# Minibinder variants against a Pirellulaceae Rieske domain-containing protein

Target sequence: MSPFFPIANEADLPEHGGRLVVVDEAWIGIFQTPQGIFAIDAMCPHAGANLAKGDVCDGILFCPVHLWRFRLSDGRYLDADMERFNLSTYEVQVVDGAIHVALPKEPKSVRLV

Starting binder sequence: GPPIDFAGLMARMAEEVKEIIPGSPVVREMEENARILEGISDPDEAAMIVAKSLVKAFEAAKTPEEKARVLEVIGDLQRAYP

Every structure and binding outcome described here was predicted by computation rather than measured.

## Leu54 to Ile, Tyr81 to Asn

Swapping binder leucine 54 to isoleucine and tyrosine 81 to asparagine decreased predicted affinity relative to the starting design, the first incumbent. Leu54, on helix 3, had rested against target Leu67, while Tyr81, in the terminal loop, grazed target His66. The mutant could not be placed reliably, and the two effects could not be separated.

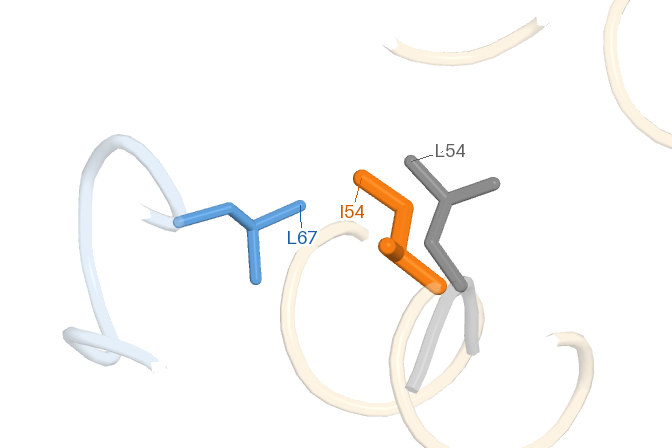
Leucine 54 to isoleucine beside target Leu67, overlaid on the incumbent's pose, with the old side chain gray, the new orange and the target blue. The close-ups each come from a single predicted structure, whose polar contacts are dashed; the text goes by what most predictions agree on, which may be fewer bonds.

## Gln78 to Leu, Pro82 to Tyr

A predicted loss followed the swaps of glutamine 78 to leucine and proline 82 to tyrosine. Gln78, on helix 4, had hydrogen-bonded to the target backbone at His66 and Leu67, while Pro82 only brushed target His46 and His66. Leucine's side chain cannot form such bonds, a plausible cost, although the mutant's binding mode was uncertain.

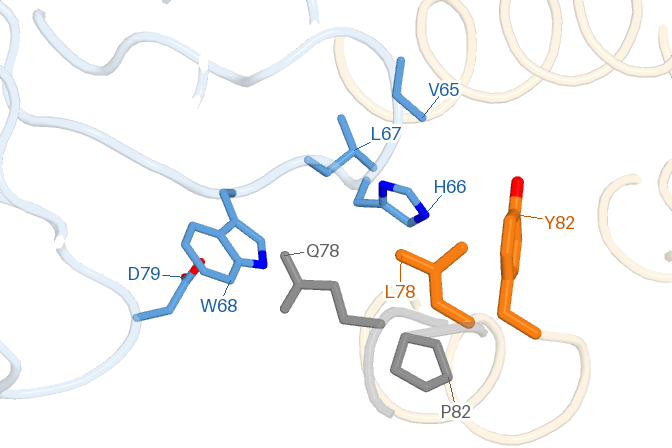
Glutamine 78 to leucine and proline 82 to tyrosine, overlaid near target His66, Leu67 and Asp79.

## Asp44 to Glu

Changing aspartate 44 to glutamate lowered predicted affinity. The swap kept the charge and lengthened a helix 3 side chain that had no consistent target contact. No dependable pose emerged, and the contacts did not explain the loss.

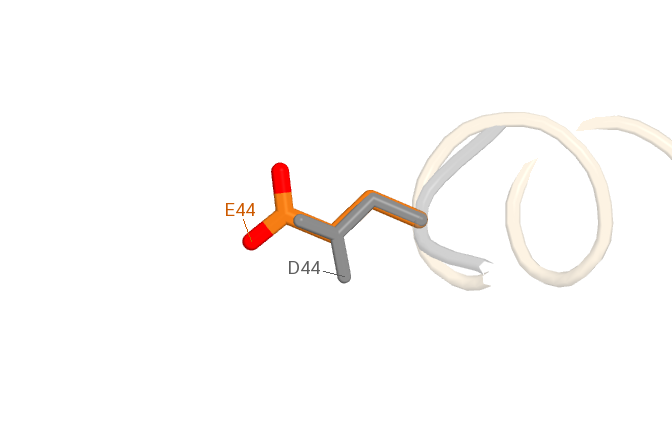
Aspartate 44 to glutamate on the incumbent's pose, with no target residue close enough to draw.

## Leu54 to Asn, Gln78 to Arg

Predicted affinity decreased with leucine 54 to asparagine and glutamine 78 to arginine. A polar amide replaced a hydrophobic partner of target Leu67, and a long cation replaced the amide that had bonded to the target backbone. Either could have hurt, but the new contacts were unresolved.

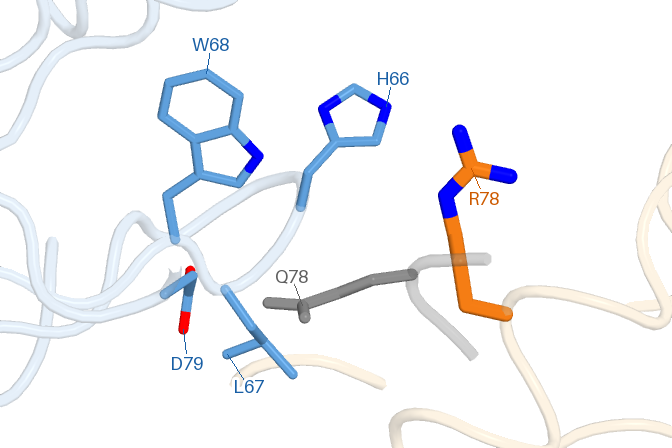
Glutamine 78 to arginine, overlaid near target His66, Leu67, Trp68 and Asp79.

## Leu54 to Trp

On its own, leucine 54 to tryptophan gave a predicted loss. Leucine had fitted against target Leu67, whereas the mutant had no trustworthy placement. Together with the isoleucine and asparagine mutants, this suggested that shape mattered here as well as hydrophobicity.

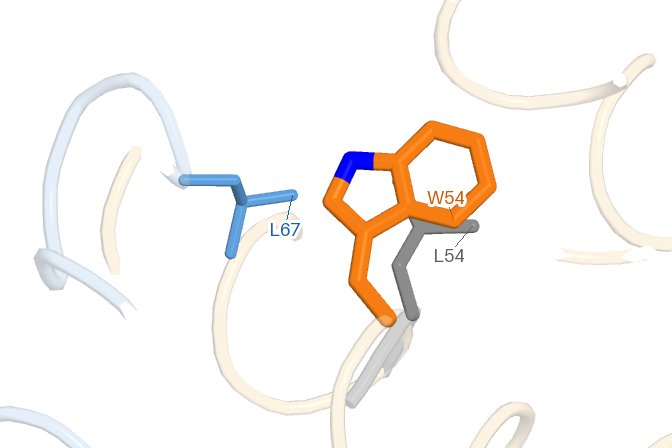
Leucine 54 to tryptophan, overlaid beside target Leu67.

## Glu59 to Arg, Lys67 to Tyr, Ile74 to Val

Combining glutamate 59 to arginine, lysine 67 to tyrosine and isoleucine 74 to valine decreased predicted affinity. Glu59 had lain against target Cys57, Lys67 had formed a salt bridge with target Asp58, and Ile74 had contacted target Leu67. Neutral tyrosine could not preserve that bridge, but with an uncertain pose and simultaneous swaps, the cause stayed open.

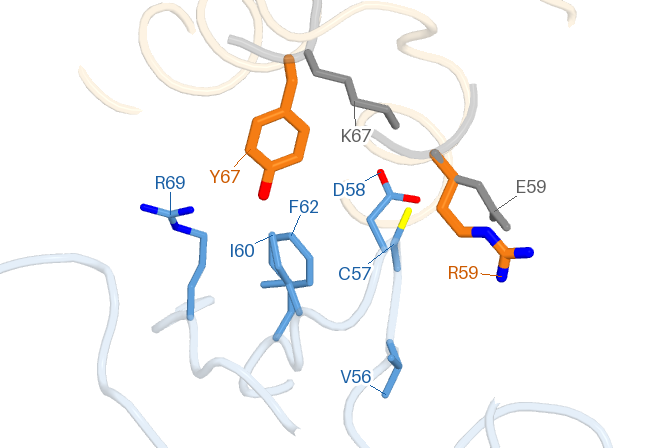
Lysine 67 to tyrosine and glutamate 59 to arginine, overlaid near target Cys57 and Asp58.

## Ile74 to Thr

The swap of isoleucine 74 to threonine left predicted affinity about level, so the incumbent stayed. Threonine, also branched at its beta carbon, maintained the contact with target Leu67. The position apparently tolerated a smaller, more polar residue.

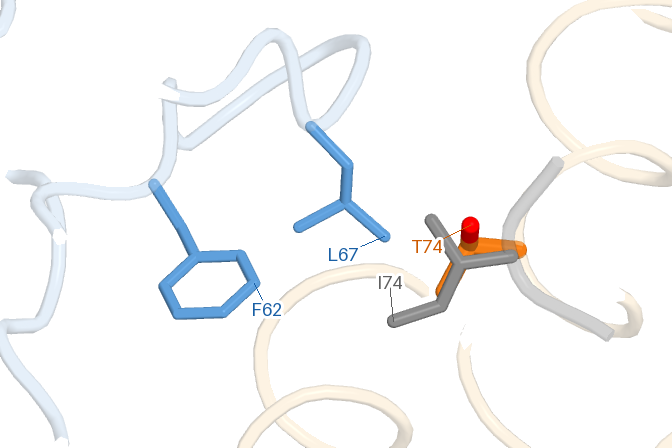
Isoleucine 74 to threonine beside target Phe62 and Leu67.

## Val55 to Lys, Lys67 to Arg

The mutant carrying valine 55 to lysine and lysine 67 to arginine showed a predicted loss and no reliable pose. Val55 had sat against target Asp55 and Phe62, and a flexible, charged lysine may have suited the aromatic ring poorly. Arginine could in principle still pair with target Asp58, but was not tested alone.

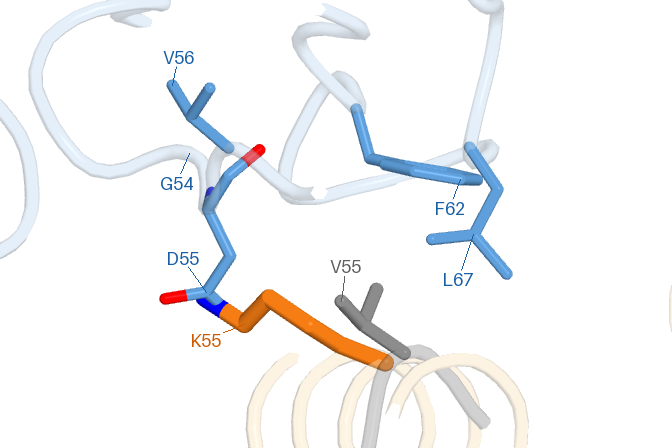
Valine 55 to lysine, overlaid near target Asp55 and Phe62.

## Ala51 to Leu, Leu71 to Lys, Tyr81 to Leu

Together, alanine 51 to leucine, leucine 71 to lysine and tyrosine 81 to leucine reduced predicted affinity. The original residues had met target Leu67, Arg69 and, faintly, His66, respectively. Crowding at Leu67 or repulsion from Arg69 was plausible, though the modelled complex was too uncertain to confirm either.

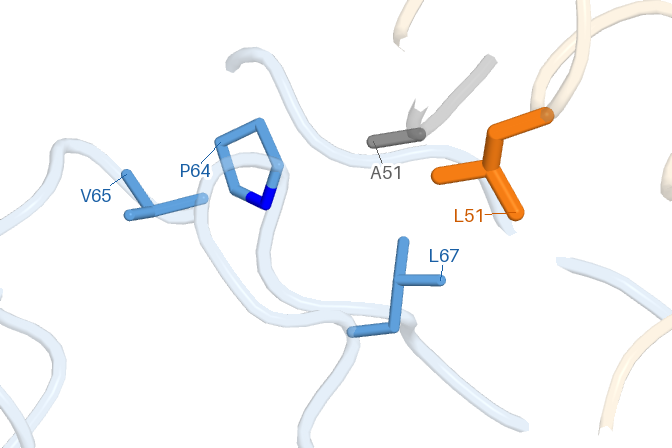
Alanine 51 to leucine beside target Pro64, Val65 and Leu67.

## Pro82 to Ile

With proline 82 to isoleucine, predicted affinity fell and the binder's placement was unclear. The terminal proline had only skimmed target His46 and His66, so its contacts offered little explanation.

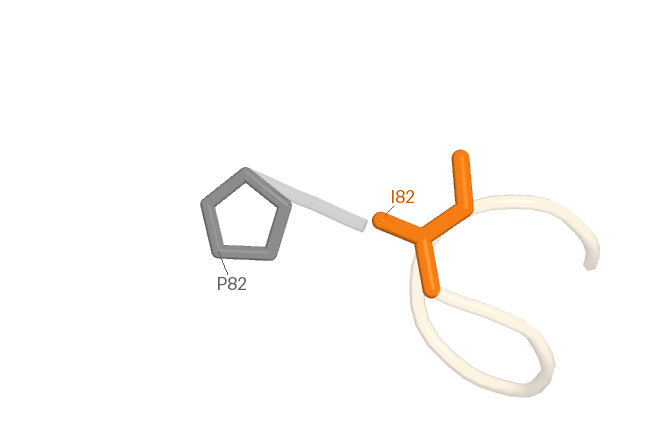
Proline 82 to isoleucine on the incumbent's pose, with no target residue within drawing range.

## Lys52 to Leu, Leu71 to Arg

Pairing lysine 52 to leucine with leucine 71 to arginine produced a predicted loss. The first swap removed the charge that had bridged to target Asp55, and the second put a cation where leucine had touched target Arg69. Both looked electrostatically unfavorable, although no firm pose supported that inference.

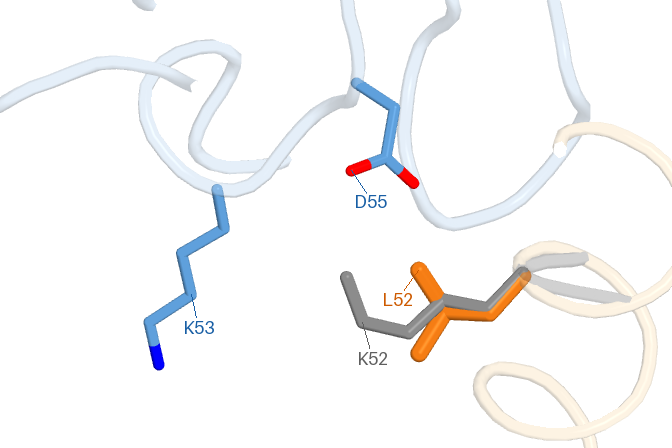
Lysine 52 to leucine, overlaid near target Lys53 and Asp55.

## Glu59 to Ala

Changing glutamate 59 to alanine brought a large predicted gain, and this mutant became the incumbent. Glutamate had leaned on target Cys57, which alanine scarcely reached, while binder Ala47 gained contact with target Val65. Removing a carboxylate near target Asp55 and Asp58 may have eased repulsion and let helix 3 settle. The earlier arginine had also removed that acid, but was bulkier and came with other swaps.

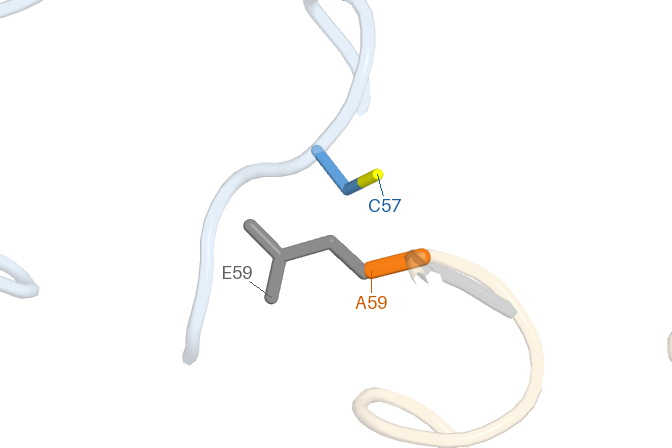
Glutamate 59 to alanine beside target Cys57.

## Gln78 to Phe

On the Ala59 incumbent, glutamine 78 to phenylalanine sharply decreased predicted affinity. The ring could not replace glutamine's hydrogen bonds to the backbone of target His66 and Leu67, and no credible pose remained. Like the leucine and arginine mutants, this pointed to a preference for a neutral amide.

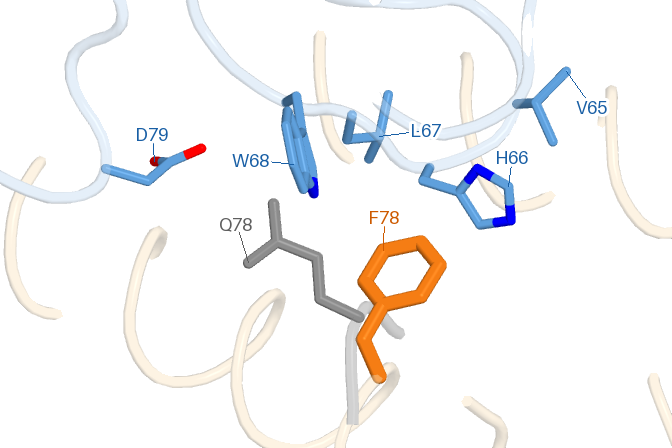
Glutamine 78 to phenylalanine near target His66, Leu67 and Asp79.

## Ala47 to Trp, Ala51 to Val, Lys52 to Arg

Alanine 47 to tryptophan, alanine 51 to valine and lysine 52 to arginine jointly caused a large predicted loss. Trp47 traded packing against target Val65 for a hydrogen bond to its backbone, Val51 reached target Pro64 as well as Leu67, and Arg52 kept the bridge to target Asp55.

Elsewhere, binder Phe58 picked up target Ile60, but binder Met48, Leu77 and Tyr81 lost their packing against target Val65, Leu67 and His66, respectively. Added bulk on helix 3 may have pushed those residues away.

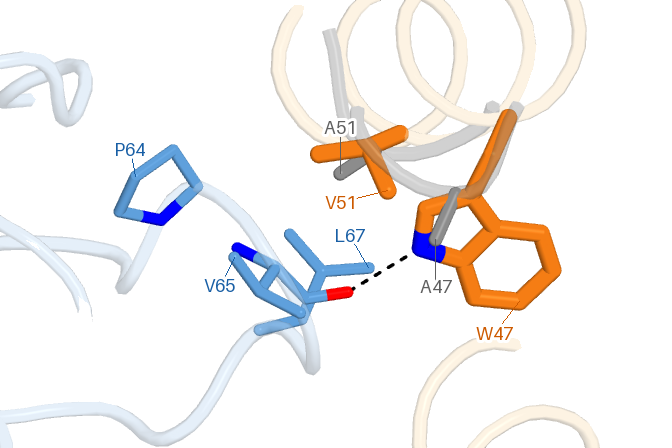
Alanine 51 to valine and alanine 47 to tryptophan beside target Pro64, Val65 and Leu67.

## Leu77 to Ile, Tyr81 to Ala

After leucine 77 to isoleucine and tyrosine 81 to alanine, predicted affinity dropped steeply. Ile77 lacked leucine's steady contact with target Leu67. In the incumbent, Tyr81 had covered target Val65 and His66, with a backbone hydrogen bond to the latter, whereas alanine merely grazed His66.

Binder Ala47 and Met48 also lost their hold on the target's Pro64–Val65 stretch. New contacts from binder Phe58 to target Ile60 and binder Gln78 to target Leu67 apparently could not offset uncovering that loop.

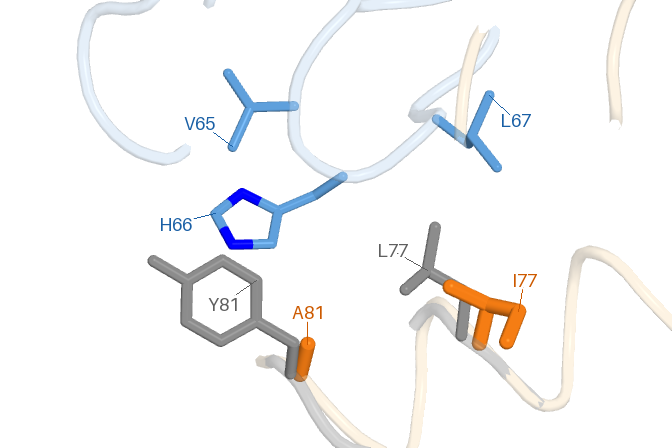
Tyrosine 81 to alanine and leucine 77 to isoleucine near target Val65, His66 and Leu67.

## Phe58 to Tyr, Leu77 to Tyr

Swapping phenylalanine 58 to tyrosine and leucine 77 to tyrosine increased predicted affinity, and both joined Ala59 in the incumbent. Tyr58 retained the ring's contacts with target Cys57 and Phe62. Tyr77 kept target Leu67, added His66 and hydrogen-bonded to the Val65 backbone. Binder Ala51 gained target Pro64, while binder Met48 lost Val65.

A ring tipped with a hydroxyl seemed well matched to a loop offering both side chains and free backbone, but neither swap was tested alone.

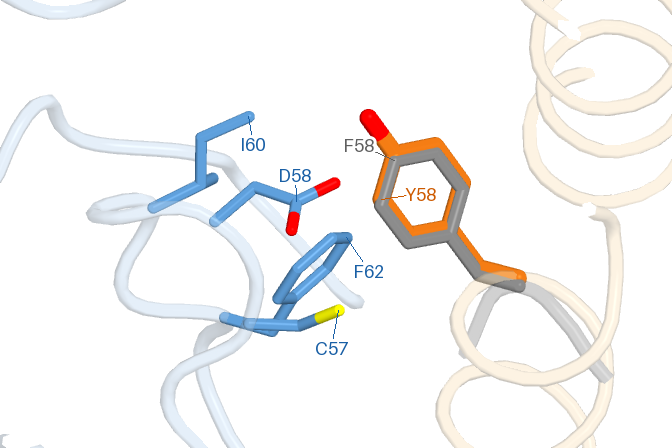
Phenylalanine 58 to tyrosine beside target Cys57, Ile60 and Phe62.

## Met13 to Phe, Met48 to Gln, Tyr81 to Val

The mutant with methionine 13 to phenylalanine, methionine 48 to glutamine and tyrosine 81 to valine gave a predicted gain and became the incumbent. Position 13, on helix 1, had no lasting target contact before or after. Gln48 lay against target Val65 instead of Lys53 and Pro64, and Val81 only brushed target His66, where tyrosine had packed.

Binder Tyr77 added packing against target Val65, perhaps making a large residue at 81 dispensable. However, binder Ala51 lost target Pro64, binder Val55 lost target Asp55, and binder Gln78 lost its bond to target His66. These mixed changes did not clearly explain the gain.

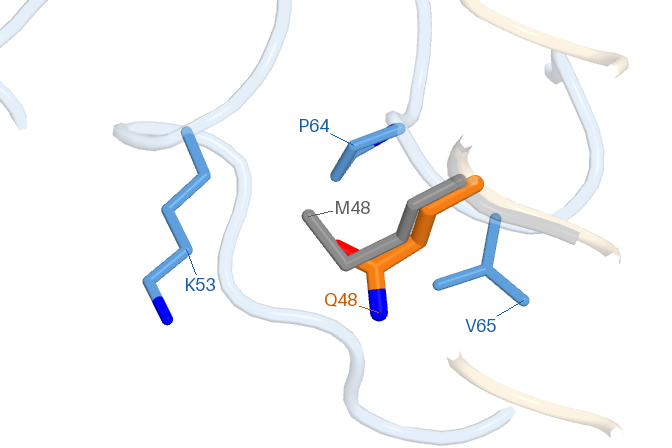
Methionine 48 to glutamine near target Lys53, Pro64 and Val65.

## The resulting design and the target's preferences

The best design carried Phe13, Gln48, Tyr58, Ala59, Tyr77 and Val81, with a confidently modelled interface and a large predicted gain over the start.

Final binder sequence: GPPIDFAGLMARFAEEVKEIIPGSPVVREMEENARILEGISDPDEAAQIVAKSLVKAYAAAKTPEEKARVLEVIGDYQRAVP

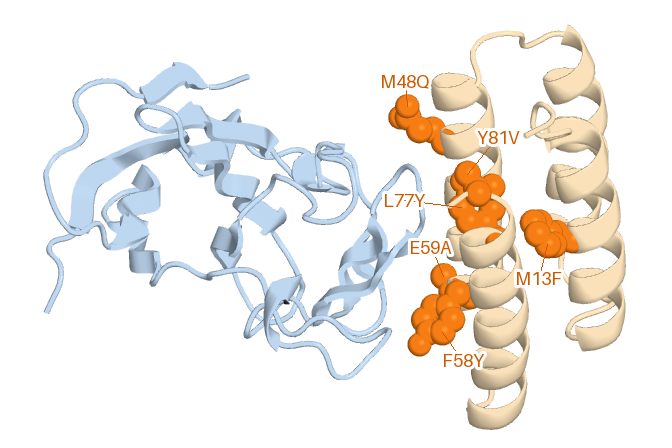
The final complex, with the target pale blue, the binder pale orange and side chains that differ from the start as orange spheres.

The predictions favored surrounding target Leu67 with a small Ala51, leucine at 54, and isoleucine or threonine at 74. Along the target's Val65–Leu67 backbone, they favored side chains that both packed and hydrogen-bonded: Tyr77 and Gln78, the latter also bonding to target Asp79. Binder Gln48 covered target Val65, while a compact Val55 and an aromatic residue at 58 covered target Phe62. Binder Lys52 and Lys67 paired with target Asp55 and Asp58, and the binder's uncharged Leu71 met target Arg69.

The clearest single predicted preferences were alanine over glutamate at binder position 59 and glutamine over phenylalanine at 78. Tryptophan at 54, glutamate at 44 and isoleucine at 82 were also disfavored. Combined swaps argued more tentatively against bulk at 47 and 51, positive charge at 55 or 71, and giving up either salt bridge.